Editing a nanobody against a YCII-related domain-containing protein

The nanobody covered a surface of the YCII-related domain-containing protein made up of one face of a helix, an exposed strand and parts of nearby loops.

Target: MAYFVVTFGRGPRWSPDCPRRARDGWDEHAAFMDGLVRRGVVLLGGPLGDDVDEGPALVLVAADDAQAAASAFRGDPWHGTVLVTERVTRWTLWLGEPPAPA

Starting nanobody: QVQLVESGGALVQPGGSLRLSCAASGFDLDLFQTRWYRQAPGKEREWVAGMRGGSDSTSYEDSVKGRFTISRDDARNTVYLQMNSLKPEDTAVYYCNVLIDDDYWGQGTQVTVSS

Folding the sequences together gives this model.
């Protein structure tokens, strides 16, 4: 078990100038992500930068490897449509404590 | 272990077609951003085409739009570059690339477009 930072960028169905939570399929996406949080797969997540509606998103994942971390999102209605995986980076925590699973 | 192996490079005449292949191992291609780059003699490596992670969404450098097509066969874990209407300026070593935590590269395959 290790920690991975997964960064998401805009997918082909990304609508410009739309509040993030108003995009098509938000409720289904949020329910999927909440399920990952309840299972302890996702520990933290949210948009990066000052523009929360247009910026990239970052999610902290507990997984065995980068393949597993990326695979966790296959069932998300936003995966490959509204969001795409940009980068999956192993994060070795030397400082602080990881968030406890929900 | 992440590995990428390109093949299909050849000598072709202007106006010809060629299909490059990149066989991947150690990861599933559909999960990560995959790309083709090329490097002509004496020039820097340049991006040619890409596919987004988790998506069939594709993008192309302007000079190859309408001539080149990137595609993926998930069952074979292989990404392709179909190159049509080839020009002498397309002469280069073509590299397959995947972005995970960092860029991973194949060894390249030579494409030469000459009369």
């Amino acid at each position: 078990m290790a920690y991975f930072v997964v960064t998401f960028g805009r997918g082909p169905r990304w609508s410009p100038d739309c509040p993030r939570r108003a995009r098509d399929g938000w409720d289904e996406h949020a329910a999927f992500m909440d399920g990952l949080v309840r299972r302890g797969v996702v520990l933290l997540g949210g948009p990066l930068g000052d523009d929360v509606d247009e910026g990239p998103a970052l999610v902290l994942v507990a997984a065995d490897d980068a393949q597993a971390a990326a695979s966790a999102f296959r069932g998300d209605p936003w995966h490959g449509t509204v969001l795409v995986t940009e980068r999956v980076t192993r994060w070795t925590l030397w400082l602080g404590e990881p968030p406890a699973p929900a | 272990q992440v590995q990428l192996v390109e093949s299909g490079g050849a000598l072709v005449q202007p106006g010809g077609s060629l299909r490059l292949s990149c066989a991947a191992s150690g990861f599933d291609l559909d999960l990560f951003q995959t790309r083709w780059y090329r490097q002509a003699p004496g020039k820097e490596r340049e991006w040619v085409a890409g596919m987004r992670g988790g998506s069939d969404s594709t993008s192309y450098e302007d000079s190859v739009k309408g001539r080149f097509t990137i595609s993926r066969d998930d069952a074979r874990n292989t990404v392709y570059l179909q190159m049509n209407s080839l020009k002498p300026e397309d002469t280069a070593v073509y590299y397959c690339n995947v972005l995970i935590d960092d860029d991973y590269w194949g060894q390249g395959t030579q494409v030469t477009v000459s009369s």

All structures and outcomes came from computational prediction, with nothing measured at the bench. Residues were numbered sequentially along each chain, not by an antibody scheme. Each mutant was made from, and compared with, the best design so far, called the reference.

The first mutant was p.Phe32Asp + p.Asp102Tyr. In CDR1, Phe32 lay against target Ala70 and Val88, while Asp102 in CDR3 grazed target Arg87. The pair was predicted to impair binding severely, and the complex could not be modelled reliably. Putting a charge on a hydrophobic patch was a plausible cause, though neither edit was tested alone.

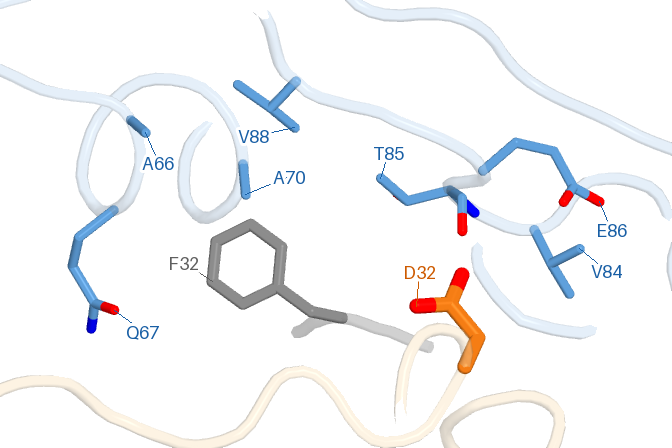
p.Phe32Asp, overlaid on the earlier pose near target Ala70 and Val88, with the old side chain gray, the new one orange and target residues blue. These views use one predicted model apiece and draw its polar contacts as dashes; the text goes by what most predictions agree on, which may be fewer bonds.

In CDR3, p.Leu99Pro replaced a leucine resting on target Arg87. The modelled interaction got stronger, and this became the reference. Pro99 kept that contact and formed a backbone hydrogen bond to target Val88, as Ile100 lost its own. Asp101 gained a hydrogen bond to the target's Arg90 backbone and Asp103 a salt bridge to Arg87, although CDR2 lost hydrogen bonds and the binder's Arg35 came near the like-charged Arg87. Proline probably reshaped the loop to suit the strand.

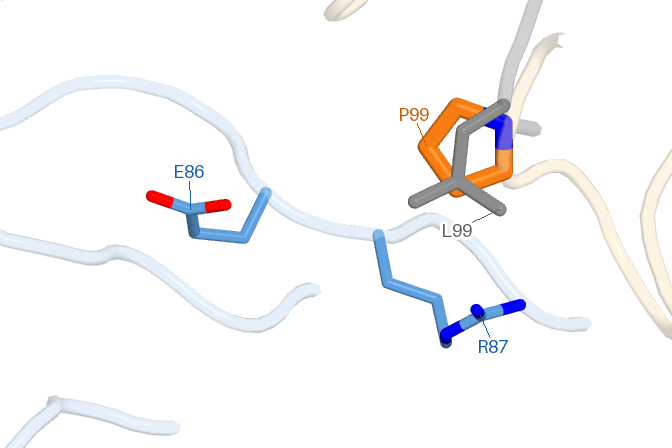
p.Leu99Pro beside target Glu86 and Arg87.

Next, p.Asp101Glu lengthened a residue that hydrogen-bonded to target Arg87, Val88 and Arg90. It ranked worse. The bond from its backbone to Arg87 disappeared, suggesting that the longer side chain disturbed a close fit.

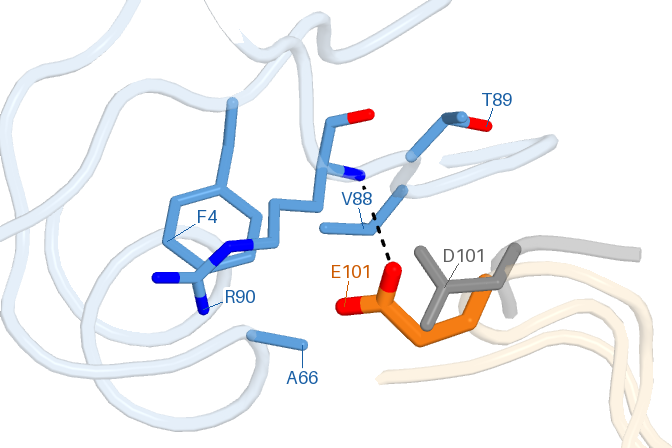
p.Asp101Glu near target Val88, Thr89 and Arg90.

The mutant p.Asp30Glu + p.Leu31Ile addressed the helix, where Asp30 formed a salt bridge with target Arg74 and Leu31 leaned on Ala70, Ser71 and Arg74. The result was a predicted loss. Both new residues kept those partners, while Phe32 reached target Gln67 and Pro99 slipped off Arg87, leaving no clear explanation.

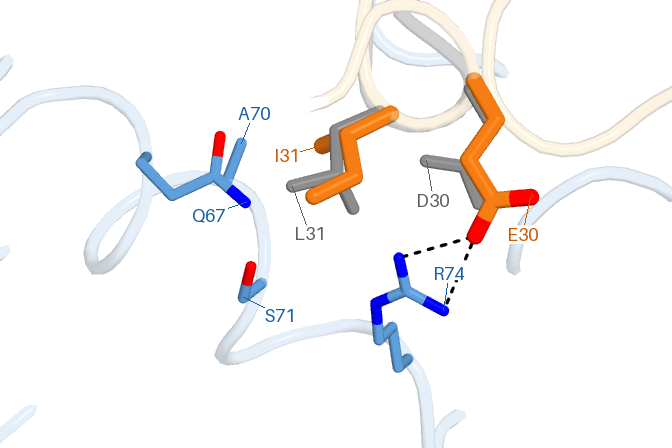
p.Asp30Glu + p.Leu31Ile facing target Ala70, Ser71 and Arg74.

In CDR2, p.Gly53Lys added a side chain where glycine had skimmed target Gly80, Val84 and Thr85. It was predicted to be harmful. Lys53 reached target His79 and Gly80, but Ser55 left Gly80 and Ser57 left Pro12, as though the bulk had displaced the loop.

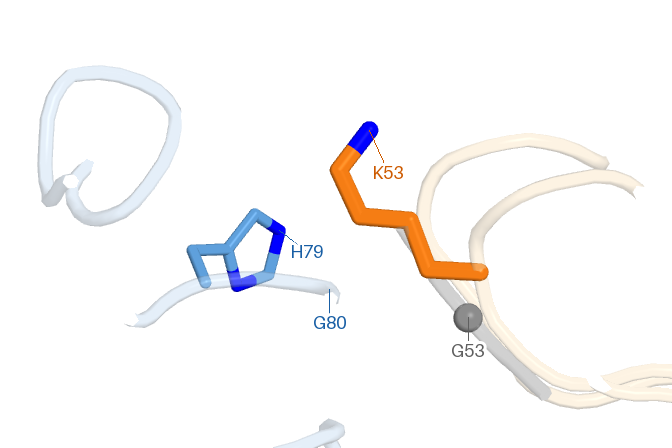
p.Gly53Lys beside target His79 and Gly80.

The CDR1 edit p.Phe27Ile changed a residue in only marginal contact with target Gln67. It was predicted to improve binding and was carried forward. Ile27 was equally peripheral and Pro99 eased off target Arg87, so the contacts did not explain the gain.

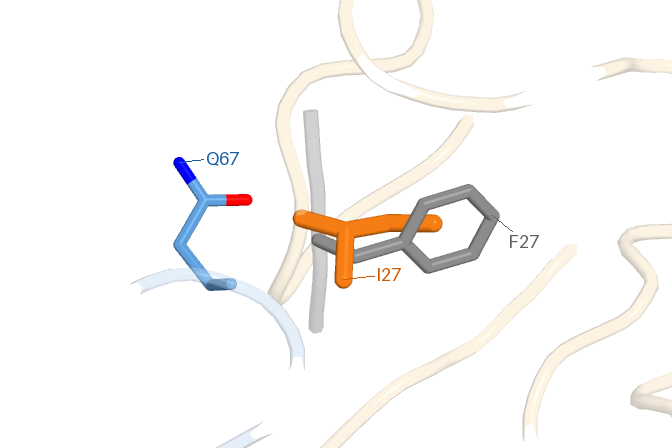
p.Phe27Ile near target Gln67.

Both residues in p.Gln33His + p.Arg52Pro engaged target Glu86: Gln33 hydrogen-bonded to its side chain and backbone, while Arg52 formed a salt bridge with it and also lay on Val84. The mutant ranked better and became the reference. His33 retained a hydrogen bond to Glu86, and Pro52 stayed on Val84. The salt bridge was apparently dispensable, but neither edit could be credited alone.

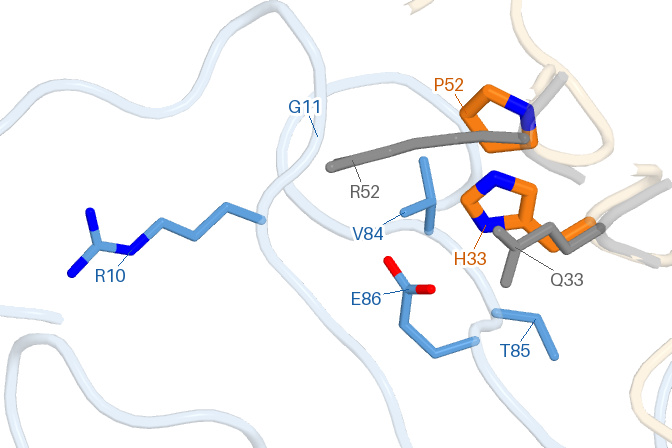
p.Gln33His + p.Arg52Pro near target Val84, Thr85 and Glu86.

With p.Asp101Pro, the hydrogen bonds to target Arg87, Val88 and Arg90 were again involved. The predicted loss was large, and no dependable binding arrangement emerged. Proline lacks both a backbone NH and a carboxylate, so it probably could not sustain that network.

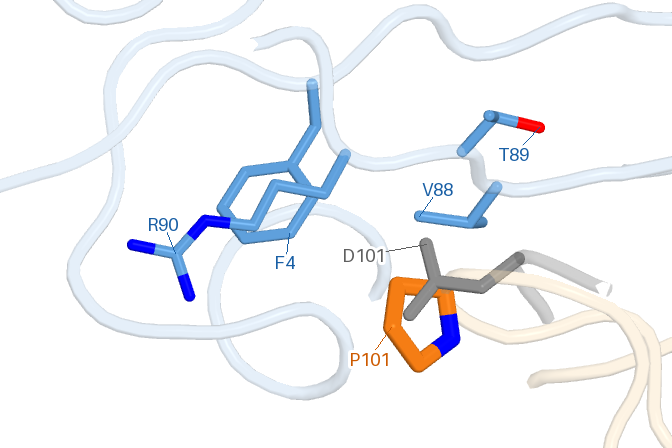
p.Asp101Pro near target Val88, Thr89 and Arg90.

The mutant p.Asp28Gln + p.Ser55Met + p.Pro99Val spanned every CDR. Asp28 hydrogen-bonded to target Gln67 and paired with Arg74, Ser55 sat against Pro12 and Gly80, and Pro99 met Arg87 and the Val88 backbone. It ranked far worse, with its placement on the target uncertain. Losing the proline was one candidate cause, inseparable from the other edits.

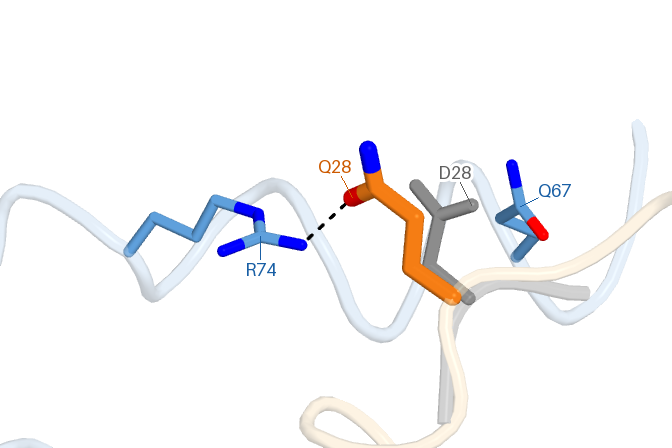
p.Asp28Gln near target Gln67 and Arg74.

In p.Gly54His + p.Ser55Thr + p.Ile100Phe, Gly54 had brushed target His79 and Gly80, Ser55 had rested on Pro12 and Gly80, and Ile100 had just reached Ala66 and Val88. The modelled interaction got much weaker. His54 met His79, Thr55 kept the serine's partners and Phe100 met Ala66, but Asp28 lost its side-chain hold on target Gln67. The added rings may have shifted the binder.

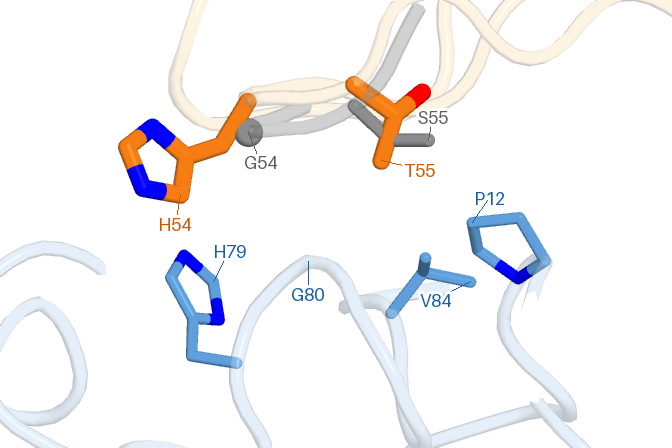
p.Gly54His + p.Ser55Thr near target Pro12, His79 and Gly80.

Then came p.Gly26Ser + p.Asp28Leu + p.Ser55Thr. Gly26 had no lasting target contact, Asp28 engaged target Gln67 and Arg74, and Ser55 touched Pro12 and Gly80. This was a predicted gain and became the reference. Ser26 grazed Gln67, Leu28 kept only the backbone hydrogen bond to Gln67, and Thr55 preserved the loop contacts. The aspartate's salt bridge seemed unnecessary, and threonine alone was unlikely to explain the previous mutant's loss, but the source of the gain was unresolved.

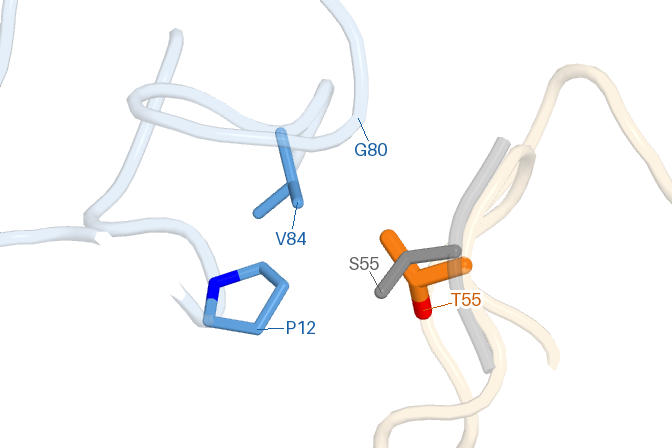
p.Ser55Thr near target Pro12, Gly80 and Val84.

On its own, p.Gly54Ser altered a glycine lying just within reach of target Gly80. It was predicted to be harmless, without benefit, and the reference stayed. Ser54 touched and hydrogen-bonded to target His79, perhaps merely replacing a bond to water.

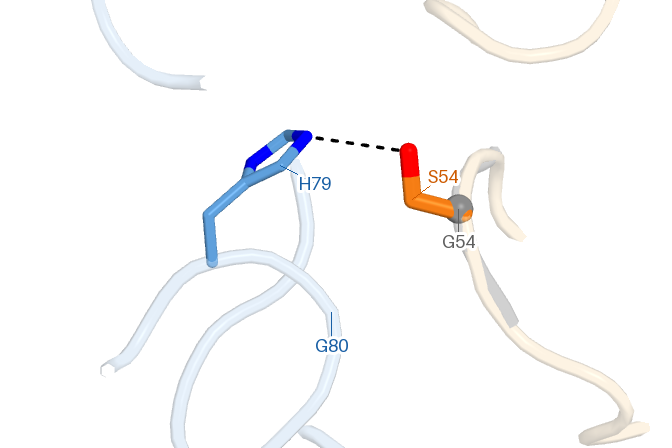
p.Gly54Ser beside target His79 and Gly80.

The reversion p.Pro99Leu removed the proline that contacted target Arg87 and the Val88 backbone. It was predicted to be very harmful. Leu99 still touched Arg87, but the Val88 bond went, along with Asp101's bond to target Arg90 and Asp103's salt bridge to Arg87. Thr55 bonded to target Gly80, Asp101 touched Thr89 and Arg35 drew away from Arg87, apparently without compensating. This supported the idea that proline organized CDR3.

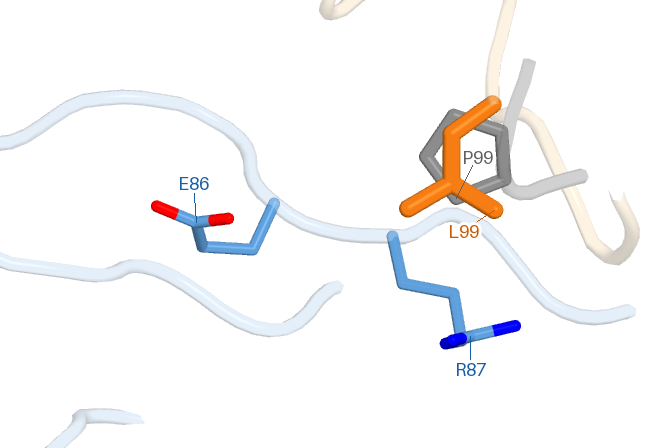
p.Pro99Leu beside target Glu86 and Arg87.

For p.Phe32Met + p.Gly54His + p.Ser57Trp, the old contacts were Phe32 with target Ala70 and Val88, Gly54 faintly with Gly80, and Ser57 with Pro12. The modelled interaction got weaker. Met32 traded Ala70 for Thr85, His54 touched His79 and Gly80, and Trp57 covered Gly11 and Pro12. Leaving the helix or crowding the loops might have been responsible.

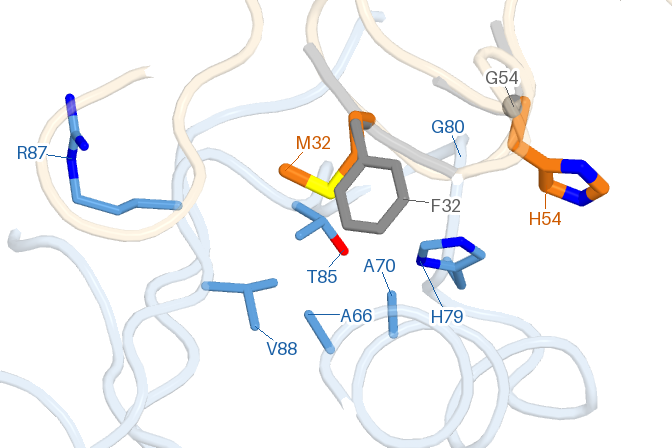
p.Phe32Met + p.Gly54His near target Ala70, His79, Gly80, Thr85 and Val88.

With p.Ile27Gln, a polar side chain replaced one at the fringe of target Gln67. A large predicted loss followed. The Gln27 backbone hydrogen-bonded to Gln67, but Leu28 lost its own bond there and Ser57 left target Pro12. A hydrophobic residue at this position probably helped hold CDR1 in shape.

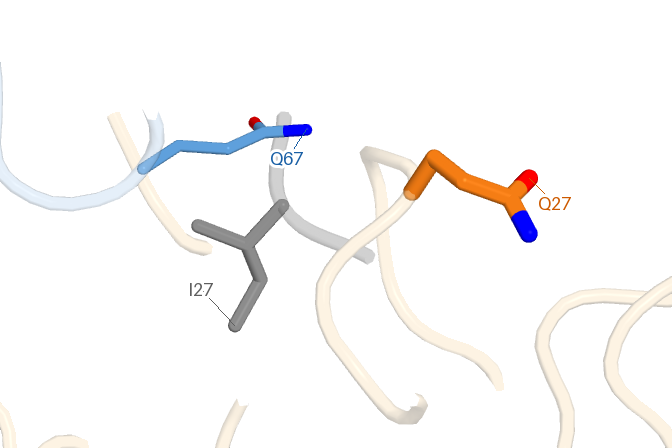
p.Ile27Gln near target Gln67, with the old binder overlaid on the new pose.

The edit p.His33Lys exchanged the residue hydrogen-bonded to target Glu86. It ranked about level with the reference, which was retained. Lys33 formed a salt bridge with Glu86 and Phe32 reached target Ala66 and Gln67, while Thr55 left Pro12. Either kind of polar partner seemed to satisfy the glutamate.

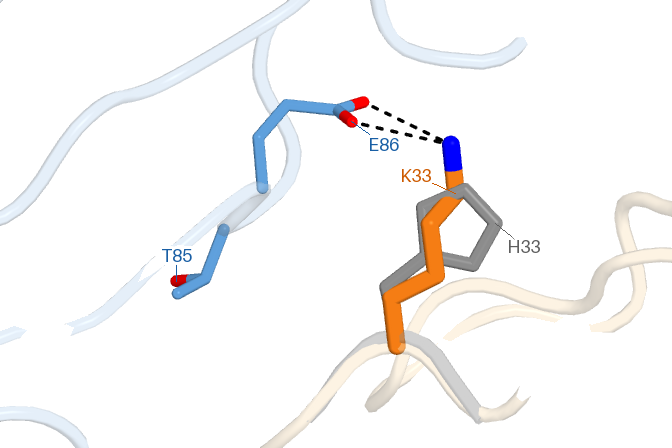
p.His33Lys beside target Thr85 and Glu86.

In p.Leu28Arg + p.Arg35Pro + p.Pro99Gly, Leu28 had bonded through its backbone to target Gln67, Arg35 had sat near Arg87, and Pro99 had engaged Arg87 and Val88. The combination was predicted to impair binding greatly and gave no trustworthy complex. Glycine may have loosened CDR3, or Pro35 distorted the nanobody's own strand, but the edits could not be separated.

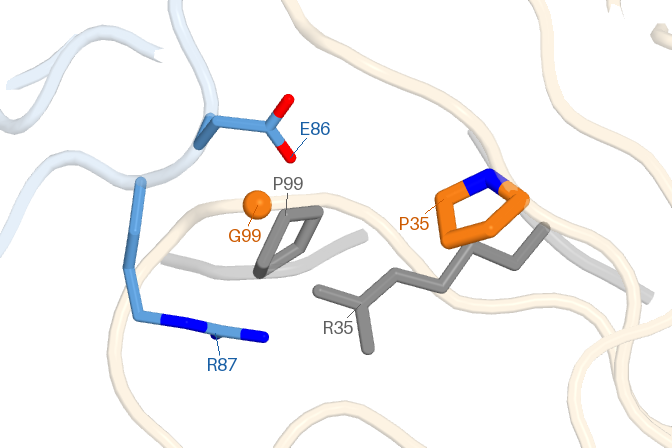
p.Arg35Pro + p.Pro99Gly near target Glu86 and Arg87.

The best design was therefore the standing reference, p.Gly26Ser + p.Phe27Ile + p.Asp28Leu + p.Gln33His + p.Arg52Pro + p.Ser55Thr + p.Leu99Pro. It ranked far better than the start, and its interface was predicted with confidence.

Final nanobody: QVQLVESGGALVQPGGSLRLSCAASSILLDLFHTRWYRQAPGKEREWVAGMPGGTDSTSYEDSVKGRFTISRDDARNTVYLQMNSLKPEDTAVYYCNVPIDDDYWGQGTQVTVSS

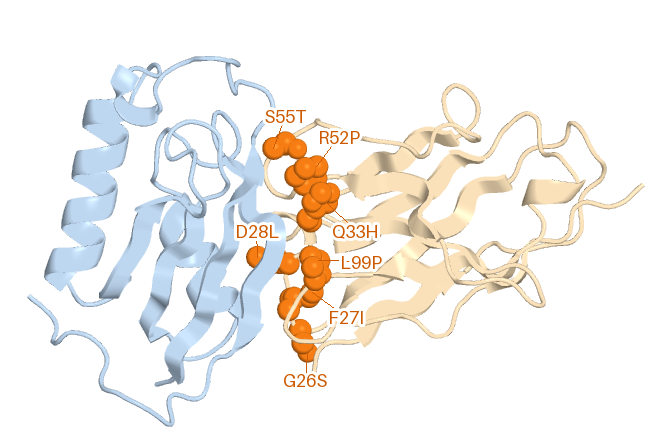
The final complex, with the target pale blue, the binder pale orange and side chains that differ from the start as orange spheres.

The predictions favored a CDR3 fitted to the target's Arg87 to Arg90 stretch, with Pro99 and Asp101 making backbone hydrogen bonds and Asp103 countering Arg87. At the helix, they favored hydrophobic Ile27 supporting CDR1, a backbone bond from position 28 to target Gln67, and Leu31 and Phe32 covering target Ala70, with Phe32 also reaching Val88. Target Glu86 suited histidine or lysine at binder position 33. In CDR2, compact residues suited target Pro12, Gly80 and Val84: Pro52, Gly53, glycine or serine at 54, Thr55 and Ser57.

The predictions argued against replacing Pro99 or Asp101, putting glutamine at 27 or lysine at 53, and, less certainly because those edits came in groups, changing Phe32 or adding other bulk to CDR2. An extra hydrogen bond or salt bridge did not by itself bring a predicted gain.